Engineer: An exposed leucine, set on a helix among charged neighbours, marks the site on our target, the ubiquitin-like modifier HUB1.

The target sequence is: MKALPPKRPIQYNLIEVEVNDRLGKKVRVKCSPSDTVGDFKKLVAAQIGTDPKKVILKKWYKEYKDHITLDDYEIHNGMNLELYYR

The starting nanobody is: QVQLQESGGGLVQAGGSLRLSCAASGNTSSIFITGWYRQAPGKERELVASILYTGYEKYADSVKGRFTISRDNAKNTVYLQMNSLKPEDTAVYYCAAPGRSDFSSGGYSPAYMRYWGQGTQVTVSS

This is the structural model for those sequences.
């Protein structure tokens, strides 16, 4: 069993991603680039008070899938994503 | 595997202050959220405050403005600073964390917390 690395992004390397709903509400959510989209949805849901299973994130019609990291999707600091509810 | 240990409870007069500590050990990099809960005799455990690994804080309405949650990453310790204490704050205080896969919209409920400390008694006398 390999020891997990420390959560160094908490100390240094958090990014901030903006999430907009269809009513114009914007929420800025701190996260790690190494988080999966699924983990990021949990952070979003915790901040806005909803069920992460109901959260859908898109950019330009493309839906982001839960098991892929923010890094792998090239989601960077300051990026804006669209929030929908299933 | 995560172990949580509370300390800092005790007897204090109304209006006083206490600082609770929750020291974490084991696989602490998996802790997504740490919450403080309290349980008065004959009552259910209730959320008092929580902090995400990102630093985002949430408070129960009954403690807003009086209690402050914080984290010291170097010590793997979460604190609850309790000011302006009232007799109604008398309870056993627990720190708790879910497993990473257990977190959901119901994740603030005690039922979703996998790891619990042993609890520390806070008694506020009038």
């Amino acid at each position: 069993m390999k020891a997990l690395p420390p959560k160094r992004p908490i100390q240094y390397n958090l990014i901030e991603v903006e999430v907009n709903d269809r009513l114009g509400k914007k929420v800025r959510v701190k996260c790690s680039p190494s988080d999966t989209v699924g983990d990021f949805k949990k952070l979003v849901a915790a901040q806005i008070g909803t069920d992460p299973k109901k959260v859908i994130l898109k950019k330009w019609y493309k839906e982001y899938k839960d098991h892929i990291t923010l890094d792998d999707y090239e989601i960077h600091n300051g990026m804006n994503l669209e929030l929908y509810y299933r | 595997q995560v172990q949580l240990q509370e300390s800092g409870g005790g007897l204090v007069q109304a209006g006083g202050s206490l600082r609770l500590s929750c020291a974490a050990s084991g696989n602490t990099s998996s802790i997504f959220i740490t919450g403080w809960y309290r349980q008065a005799p004959g009552k259910e455990r209730e959320l008092v405050a929580s902090i995400l690994y990102t630093g985002y804080e949430k408070y129960a309405d009954s403690v807003k403005g009086r209690f402050t949650i914080s984290r010291d990453n170097a010590k793997n310790t979460v604190y609850l600073q309790m000011n302006s204490l009232k007799p109604e704050d008398t309870a056993v205080y627990y720190c708790a964390a879910p497993g990473r896969s257990d977190f959901s919209s119901g994740g603030y409920s005690p039922a979703y917390m996998r790891y619990w400390g042993q609890g520390t008694q806070v008694t506020v006398s009038s």

How do they meet?

Analyst: Every structure and outcome here is computed, with no experiment behind it. Numbering runs sequentially along each chain, without an antibody scheme, and residues are the binder's unless assigned to the target. Phe32 in CDR1, Leu52, Tyr53, Thr54 and Tyr56 in CDR2, and Phe103 in CDR3 gather around the target helix bearing Lys42, Leu43, Ala46 and Gln47. Arg100 and Ser105 reach target aspartates.

Engineer: We begin with p.Phe103Asn, replacing a ring that rests on target Lys42 and Ala46. Does the variant lose affinity?

Analyst: No, predicted affinity is about the same, and the starting design remains the running best. Asn103 meets target Lys53 in a shifted pose, and Phe32 gains contact with target Asp39, which may offset the lost ring.

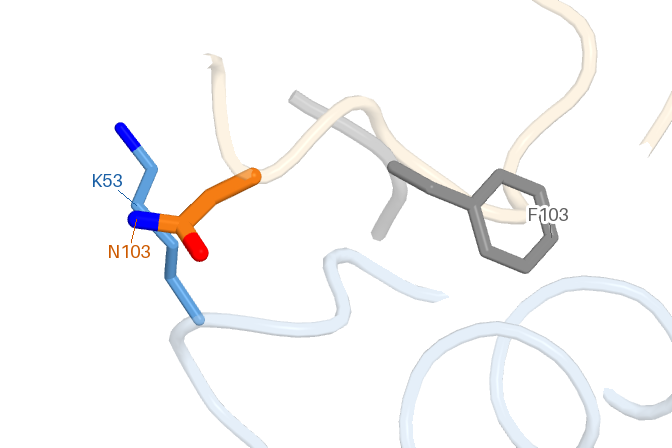
The p.Phe103Asn site by target Lys53, with the old binder laid onto the new pose, the old side chain gray, the new orange and the target blue. Here and below, any dashes link polar atoms that lie close in one sampled model; only those that persist from model to model count as bonds in the text.

Engineer: Next come p.Leu52Tyr and p.Tyr53His. Leu52 lies against target Ala46, while Tyr53 covers target Leu43 and hydrogen-bonds to the target's Asp35 and Ser32 backbone. Would this variant be preferred over the running best?

Analyst: No, the running best is predicted to bind better. The variant has no reliable placement. Tyrosine may crowd position 52, or histidine may fall short of target Asp35.

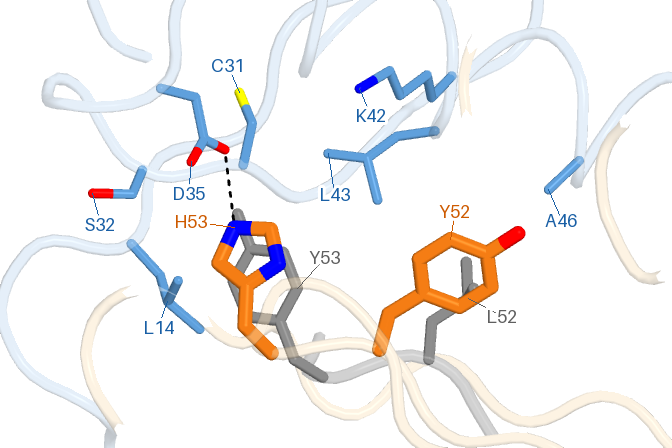
The p.Leu52Tyr and p.Tyr53His sites, with target Ser32, Asp35, Leu43 and Ala46.

Engineer: Now p.Tyr53Ile replaces that same tyrosine, and p.Arg100Pro replaces an arginine salt-bridged to target Asp39. Could they weaken the interaction?

Analyst: Yes, they are expected to weaken it. No trustworthy pose emerges. Neither new side chain can hydrogen-bond to an aspartate, and proline may also distort CDR3.

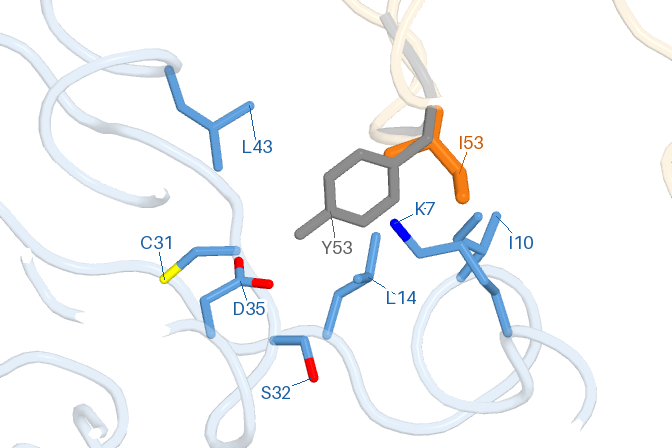
The p.Tyr53Ile site laid onto the earlier pose, near target Ser32, Asp35 and Leu43.

Engineer: This round pairs p.Tyr56Trp with p.Glu57Ile. Tyr56 leans on target Gln47, and Glu57 has no lasting contact. Verdict?

Analyst: Beneficial in the prediction, so both enter the running best. Trp56 still meets target Gln47, and Ile57 finds no steady partner. The broader ring may cover the glutamine better, though either substitution could be responsible.

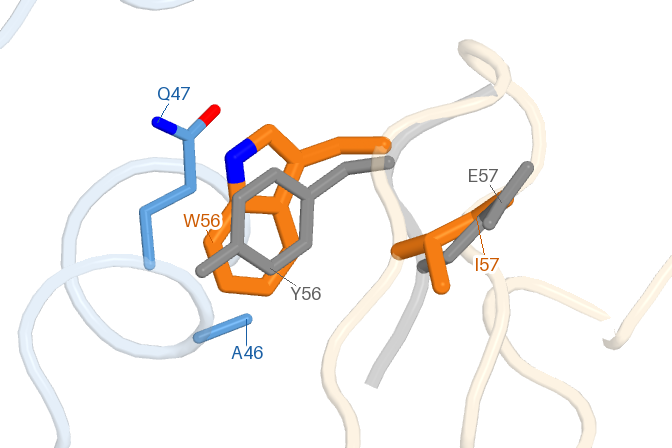
The p.Tyr56Trp and p.Glu57Ile sites, with target Ala46 and Gln47.

Engineer: Take p.Leu52Lys with p.Tyr108Thr. In the running best, both old residues touch target Ala46, and Tyr108 in CDR3 also hydrogen-bonds to its backbone. Could the pair boost binding?

Analyst: No, predicted binding falls sharply, leaving no dependable pose. Lysine would bring a charge against a methyl group, and threonine is probably too short to reach the target backbone.

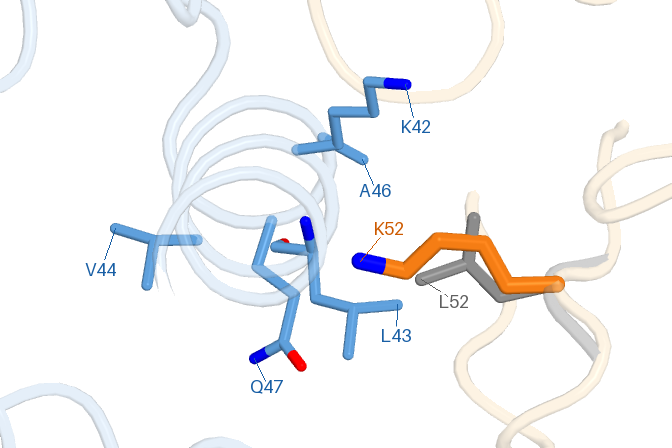
The p.Leu52Lys site laid onto the earlier pose, by target Leu43, Ala46 and Gln47.

Engineer: Ser101 in CDR3 has no stable target contact. What is the impact of p.Ser101Gly on binding strength?

Analyst: Computed binding strength increases, and the substitution is carried forward. Gly101 only grazes target Lys42. Glycine allows backbone angles that serine disfavors, which may help the loop settle against the helix.

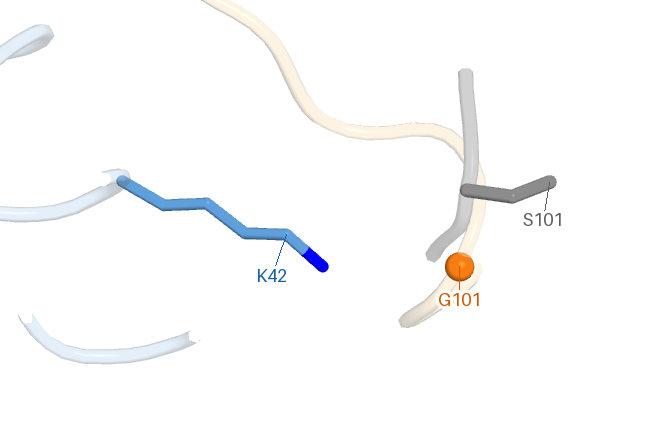
The p.Ser101Gly site beside target Lys42.

Engineer: Then p.Leu52Phe alone changes the leucine resting on target Ala46. Does this variant lose affinity?

Analyst: Yes, a great deal of predicted affinity is lost. Phe52 touches both Leu43 and Ala46 on the target, so the contacts alone don't explain it. Perhaps a rigid ring fits this space less comfortably than leucine.

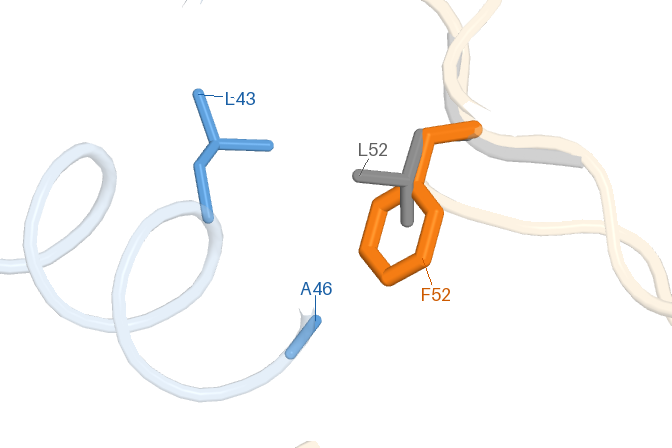
The p.Leu52Phe site with target Leu43 and Ala46, the old binder laid onto the new pose.

Engineer: Consider p.Phe103Tyr with p.Ser105Ala. At this stage Phe103 sits on target Ala46, and Ser105 on target Asp51. Would the variant be preferred?

Analyst: No, neither design is predicted to bind better, so the running best stays. Tyr103 contacts target Lys42 and Ala46, while Ala105 brushes target Asp51 and Pro52. Both substitutions roughly conserve shape, which may explain the tie.

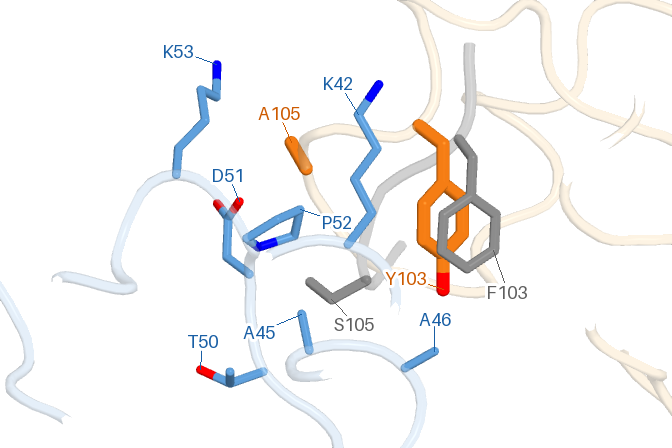
The p.Phe103Tyr and p.Ser105Ala sites, with target Lys42, Ala46, Asp51 and Pro52.

Engineer: Now p.Ser105Ala comes with p.Ile33Leu. Ser105 touches target Asp51, and Ile33 in CDR1 has no regular target partner. Could these weaken the interaction?

Analyst: Unlikely; they are predicted to strengthen it, and both join the running best. Ala105 keeps the contact, Leu33 makes no steady one, and the pose shifts, with Phe103 gaining target Ala45. Leu33 might reposition the loops indirectly, but it is never tested alone.

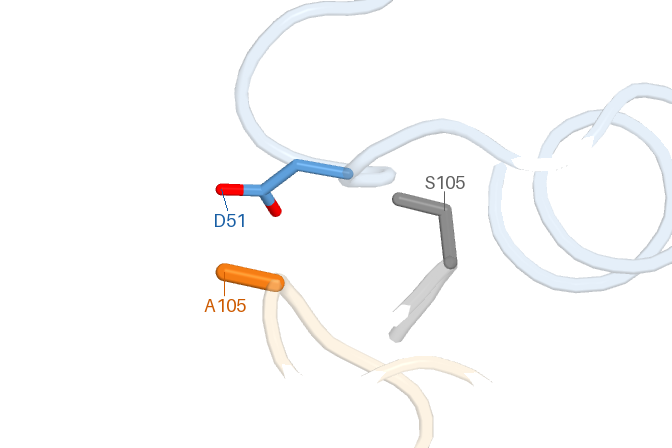
The p.Ser105Ala site with target Asp51, the old binder laid onto the new pose.

Engineer: Next, p.Leu52Ile and p.Tyr108Val replace two residues that press on target Ala46. Verdict?

Analyst: Strongly detrimental, as modelled, with no convincing docked arrangement. Valine cannot supply tyrosine's hydrogen bond, and isoleucine branches nearer the backbone than leucine. Being hydrophobic is apparently not enough for at least one of these positions.

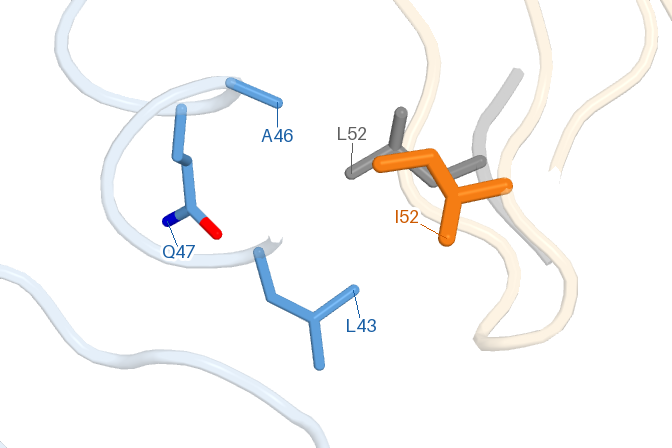
The p.Leu52Ile site, with target Leu43, Ala46 and Gln47.

Engineer: Here are p.Thr28Gly and p.Tyr53His. Thr28 in CDR1 lacks a steady contact, while Tyr53 hydrogen-bonds to target Asp35 and covers target Leu43. Could they boost binding?

Analyst: No, binding is expected to drop steeply, and the pose becomes uncertain. Histidine's shorter reach is again a suspect, although glycine could also loosen CDR1.

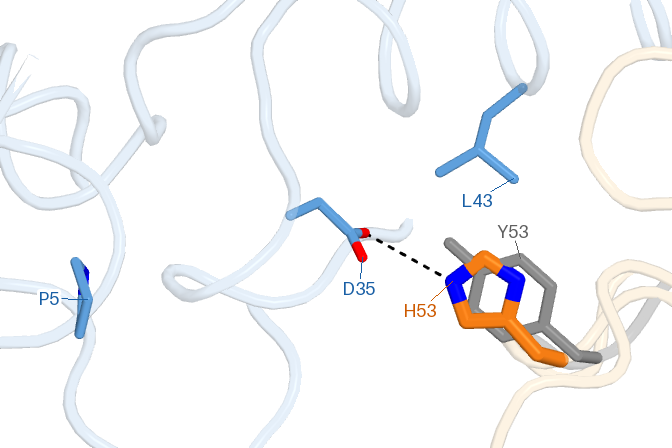
The p.Tyr53His site, with target Pro5, Asp35 and Leu43.

Engineer: What impact do p.Tyr53Ile and p.Thr54Asn have? Tyr53 holds those same contacts, and Thr54 nestles against target Lys30 and Leu43.

Analyst: Predicted binding strength decreases greatly, and the binder cannot be placed reliably. Isoleucine gives up the bond to target Asp35, while asparagine may suit the target's leucine less well than threonine, with its methyl group.

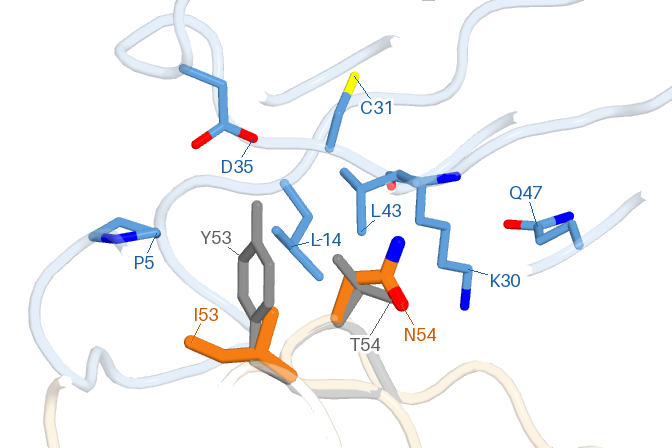
The p.Tyr53Ile and p.Thr54Asn sites laid onto the earlier pose, by target Lys30, Asp35 and Leu43.

Engineer: This round brings p.Ser29Ala and p.Arg100Leu. Ser29 skims target Pro6, and Arg100 no longer has a steady partner. Does the variant lose affinity?

Analyst: Yes, the predicted loss is large, and no clear pose remains. Such sparse contacts don't account for it. Arginine might support the loop or contribute useful charge from a distance.

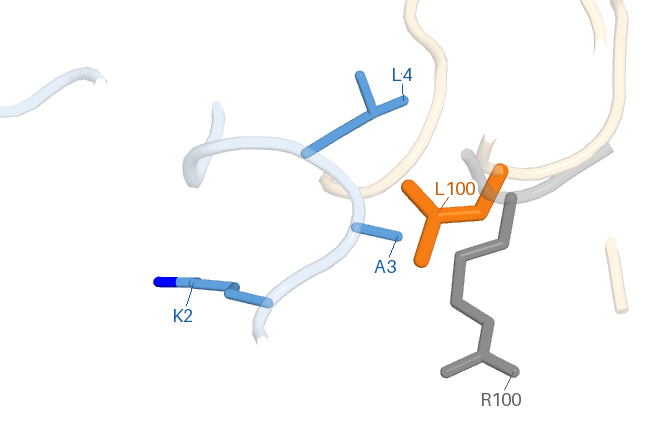
The p.Arg100Leu site laid onto the earlier pose, with target Lys2, Ala3 and Leu4.

Engineer: With p.Leu52Pro and p.Tyr53Asn, the residues facing target Ala46, Leu43 and Asp35 change together. Would this variant be preferred?

Analyst: No, the running best is predicted to bind far better. The variant finds no credible position. Proline may bend CDR2, and asparagine offers less reach and surface than tyrosine.

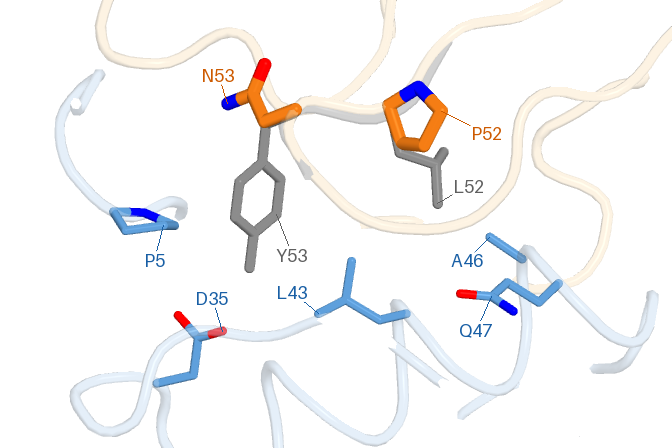
The p.Leu52Pro and p.Tyr53Asn sites laid onto the earlier pose, by target Asp35, Leu43 and Ala46.

Engineer: Now p.Tyr108Asn, alone, replaces the tyrosine that rests on target Ala46 and bonds to its backbone. Could it weaken the interaction?

Analyst: Yes, severely, in the prediction, and no reliable pose survives. This isolates position 108. Asparagine can donate a hydrogen bond, but probably cannot span the distance or replace the ring's packing.

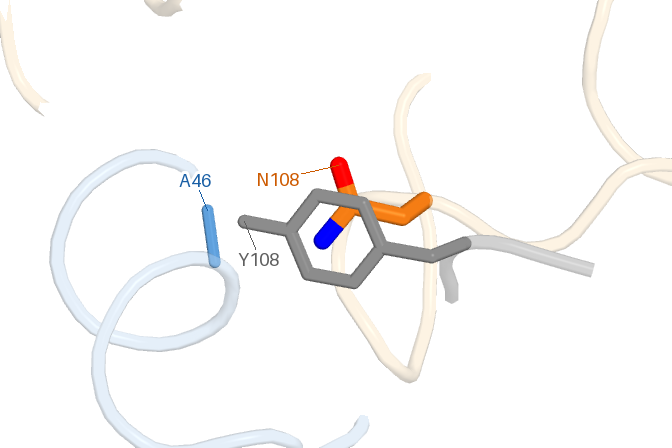
The p.Tyr108Asn site beside target Ala46.

Engineer: Next are p.Ser30Lys and p.Leu52Ser. The binder's Ser30 has no persistent contact, and Leu52 lies on target Ala46. Verdict?

Analyst: Highly detrimental to predicted binding, with the placement unresolved. Serine may leave a gap over the alanine, consistent with a need for leucine's shape, though the added lysine could contribute.

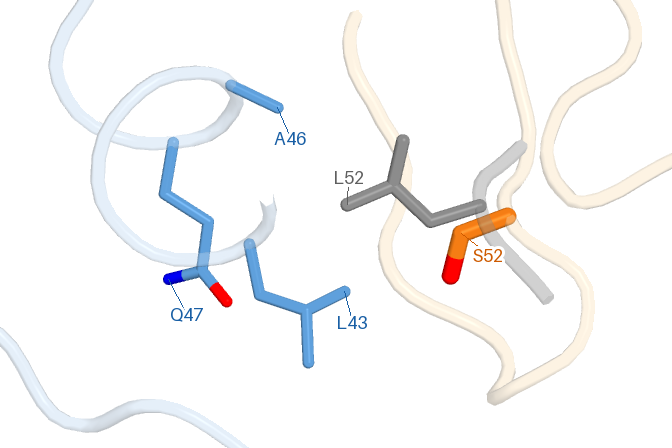
The p.Leu52Ser site laid onto the earlier pose, by target Leu43, Ala46 and Gln47.

Engineer: Take p.Tyr53Arg with p.Tyr112Lys. Tyr53 engages target Asp35 and Leu43, while Tyr112 in CDR3 makes no steady contact. Could they boost binding?

Analyst: Yes, they are predicted to boost it, and both enter the running best. Arg53 forms a salt bridge with target Asp35 and still covers target Leu43. The pose shifts, and Phe103 regains target Lys42. Arginine plausibly works because, like tyrosine, it carries a hydrogen-bond donor on a long nonpolar stem. Lys112 has no lasting contact, but an indirect contribution remains possible.

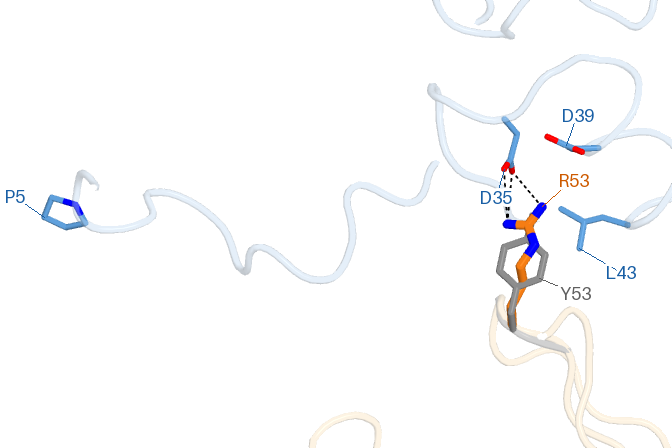
The p.Tyr53Arg site, with target Asp35, Asp39 and Leu43.

Engineer: Trp56 lies against target Gln47. What does p.Trp56Met do to binding strength?

Analyst: Modelled binding strength decreases sharply, without a dependable pose. Both tyrosine and tryptophan pack here, which suggests that a flat ring offers something flexible methionine cannot.

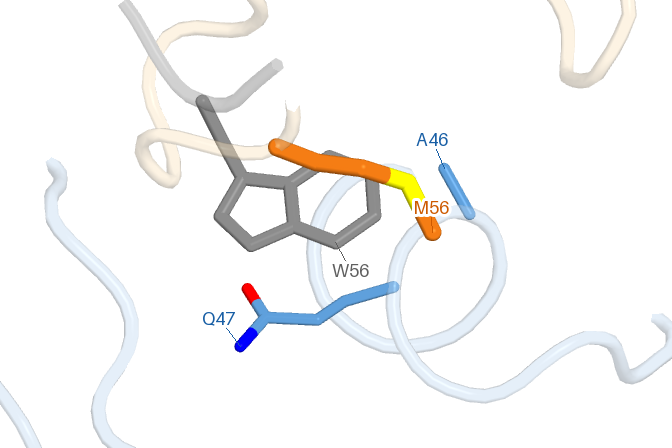
The p.Trp56Met site, with target Ala46 and Gln47.

Engineer: Consider p.Phe103Lys with p.Tyr108Val. Phe103 now spans target Lys42, Ala45, Ala46 and Pro52, and Tyr108 still holds target Ala46. Does the variant lose affinity?

Analyst: Yes, predicted affinity falls a long way, and no pose can be trusted. Both rings are gone from the helix, but losing Tyr108 could be enough, so the lysine's share is unclear.

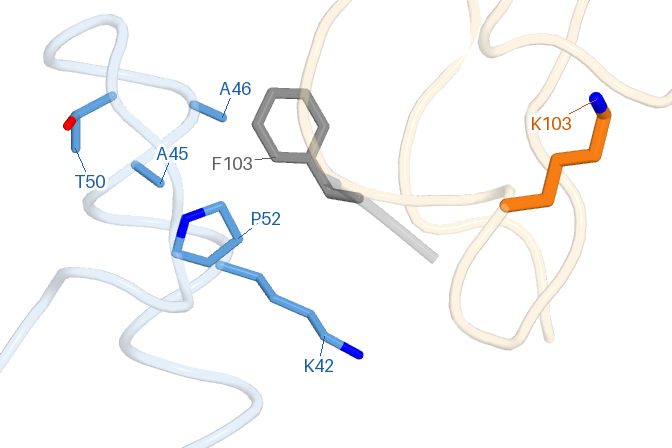
The p.Phe103Lys site laid onto the earlier pose, by target Lys42, Ala45, Ala46 and Pro52.

Engineer: Which design comes out best overall?

Analyst: The one carrying p.Ile33Leu, p.Tyr53Arg, p.Tyr56Trp, p.Glu57Ile, p.Ser101Gly, p.Ser105Ala and p.Tyr112Lys. It is predicted to bind far better than the start, with a confidently modelled interface.

Its sequence is: QVQLQESGGGLVQAGGSLRLSCAASGNTSSIFLTGWYRQAPGKERELVASILRTGWIKYADSVKGRFTISRDNAKNTVYLQMNSLKPEDTAVYYCAAPGRGDFSAGGYSPAKMRYWGQGTQVTVSS

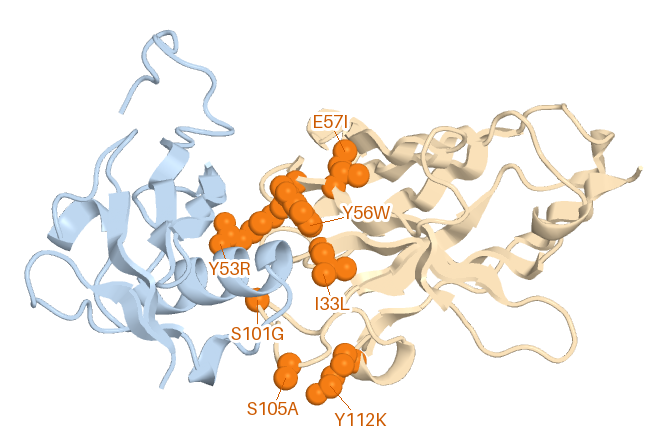
The whole final complex, with the target pale blue, the binder pale orange and side chains that differ from the start as orange spheres.

Engineer: What does this target want from a binder?

Analyst: The predictions favor close cover of the target helix around Leu43 and Ala46. The binder's Phe32 spans both, Thr54 meets the leucine, and Leu52 and Tyr108 close over the alanine, the tyrosine also bonding to its backbone. Position 53 appears to need a long side chain that crosses target Leu43 and bonds to target Asp35, as arginine does. Position 56 favors an aromatic ring against target Gln47.

In CDR3, glycine is favored at 101, where its backbone ends up hydrogen-bonded to target Lys42, and a small residue at 105 sits against target Asp51. Phe103 packs broadly, though earlier designs tolerate asparagine or tyrosine there.

The predictions argue most directly against a ring at 52, a short replacement for Tyr108 and methionine at 56. Paired substitutions add less certain warnings against other replacements for Leu52, shorter residues at 53 and losing Arg100.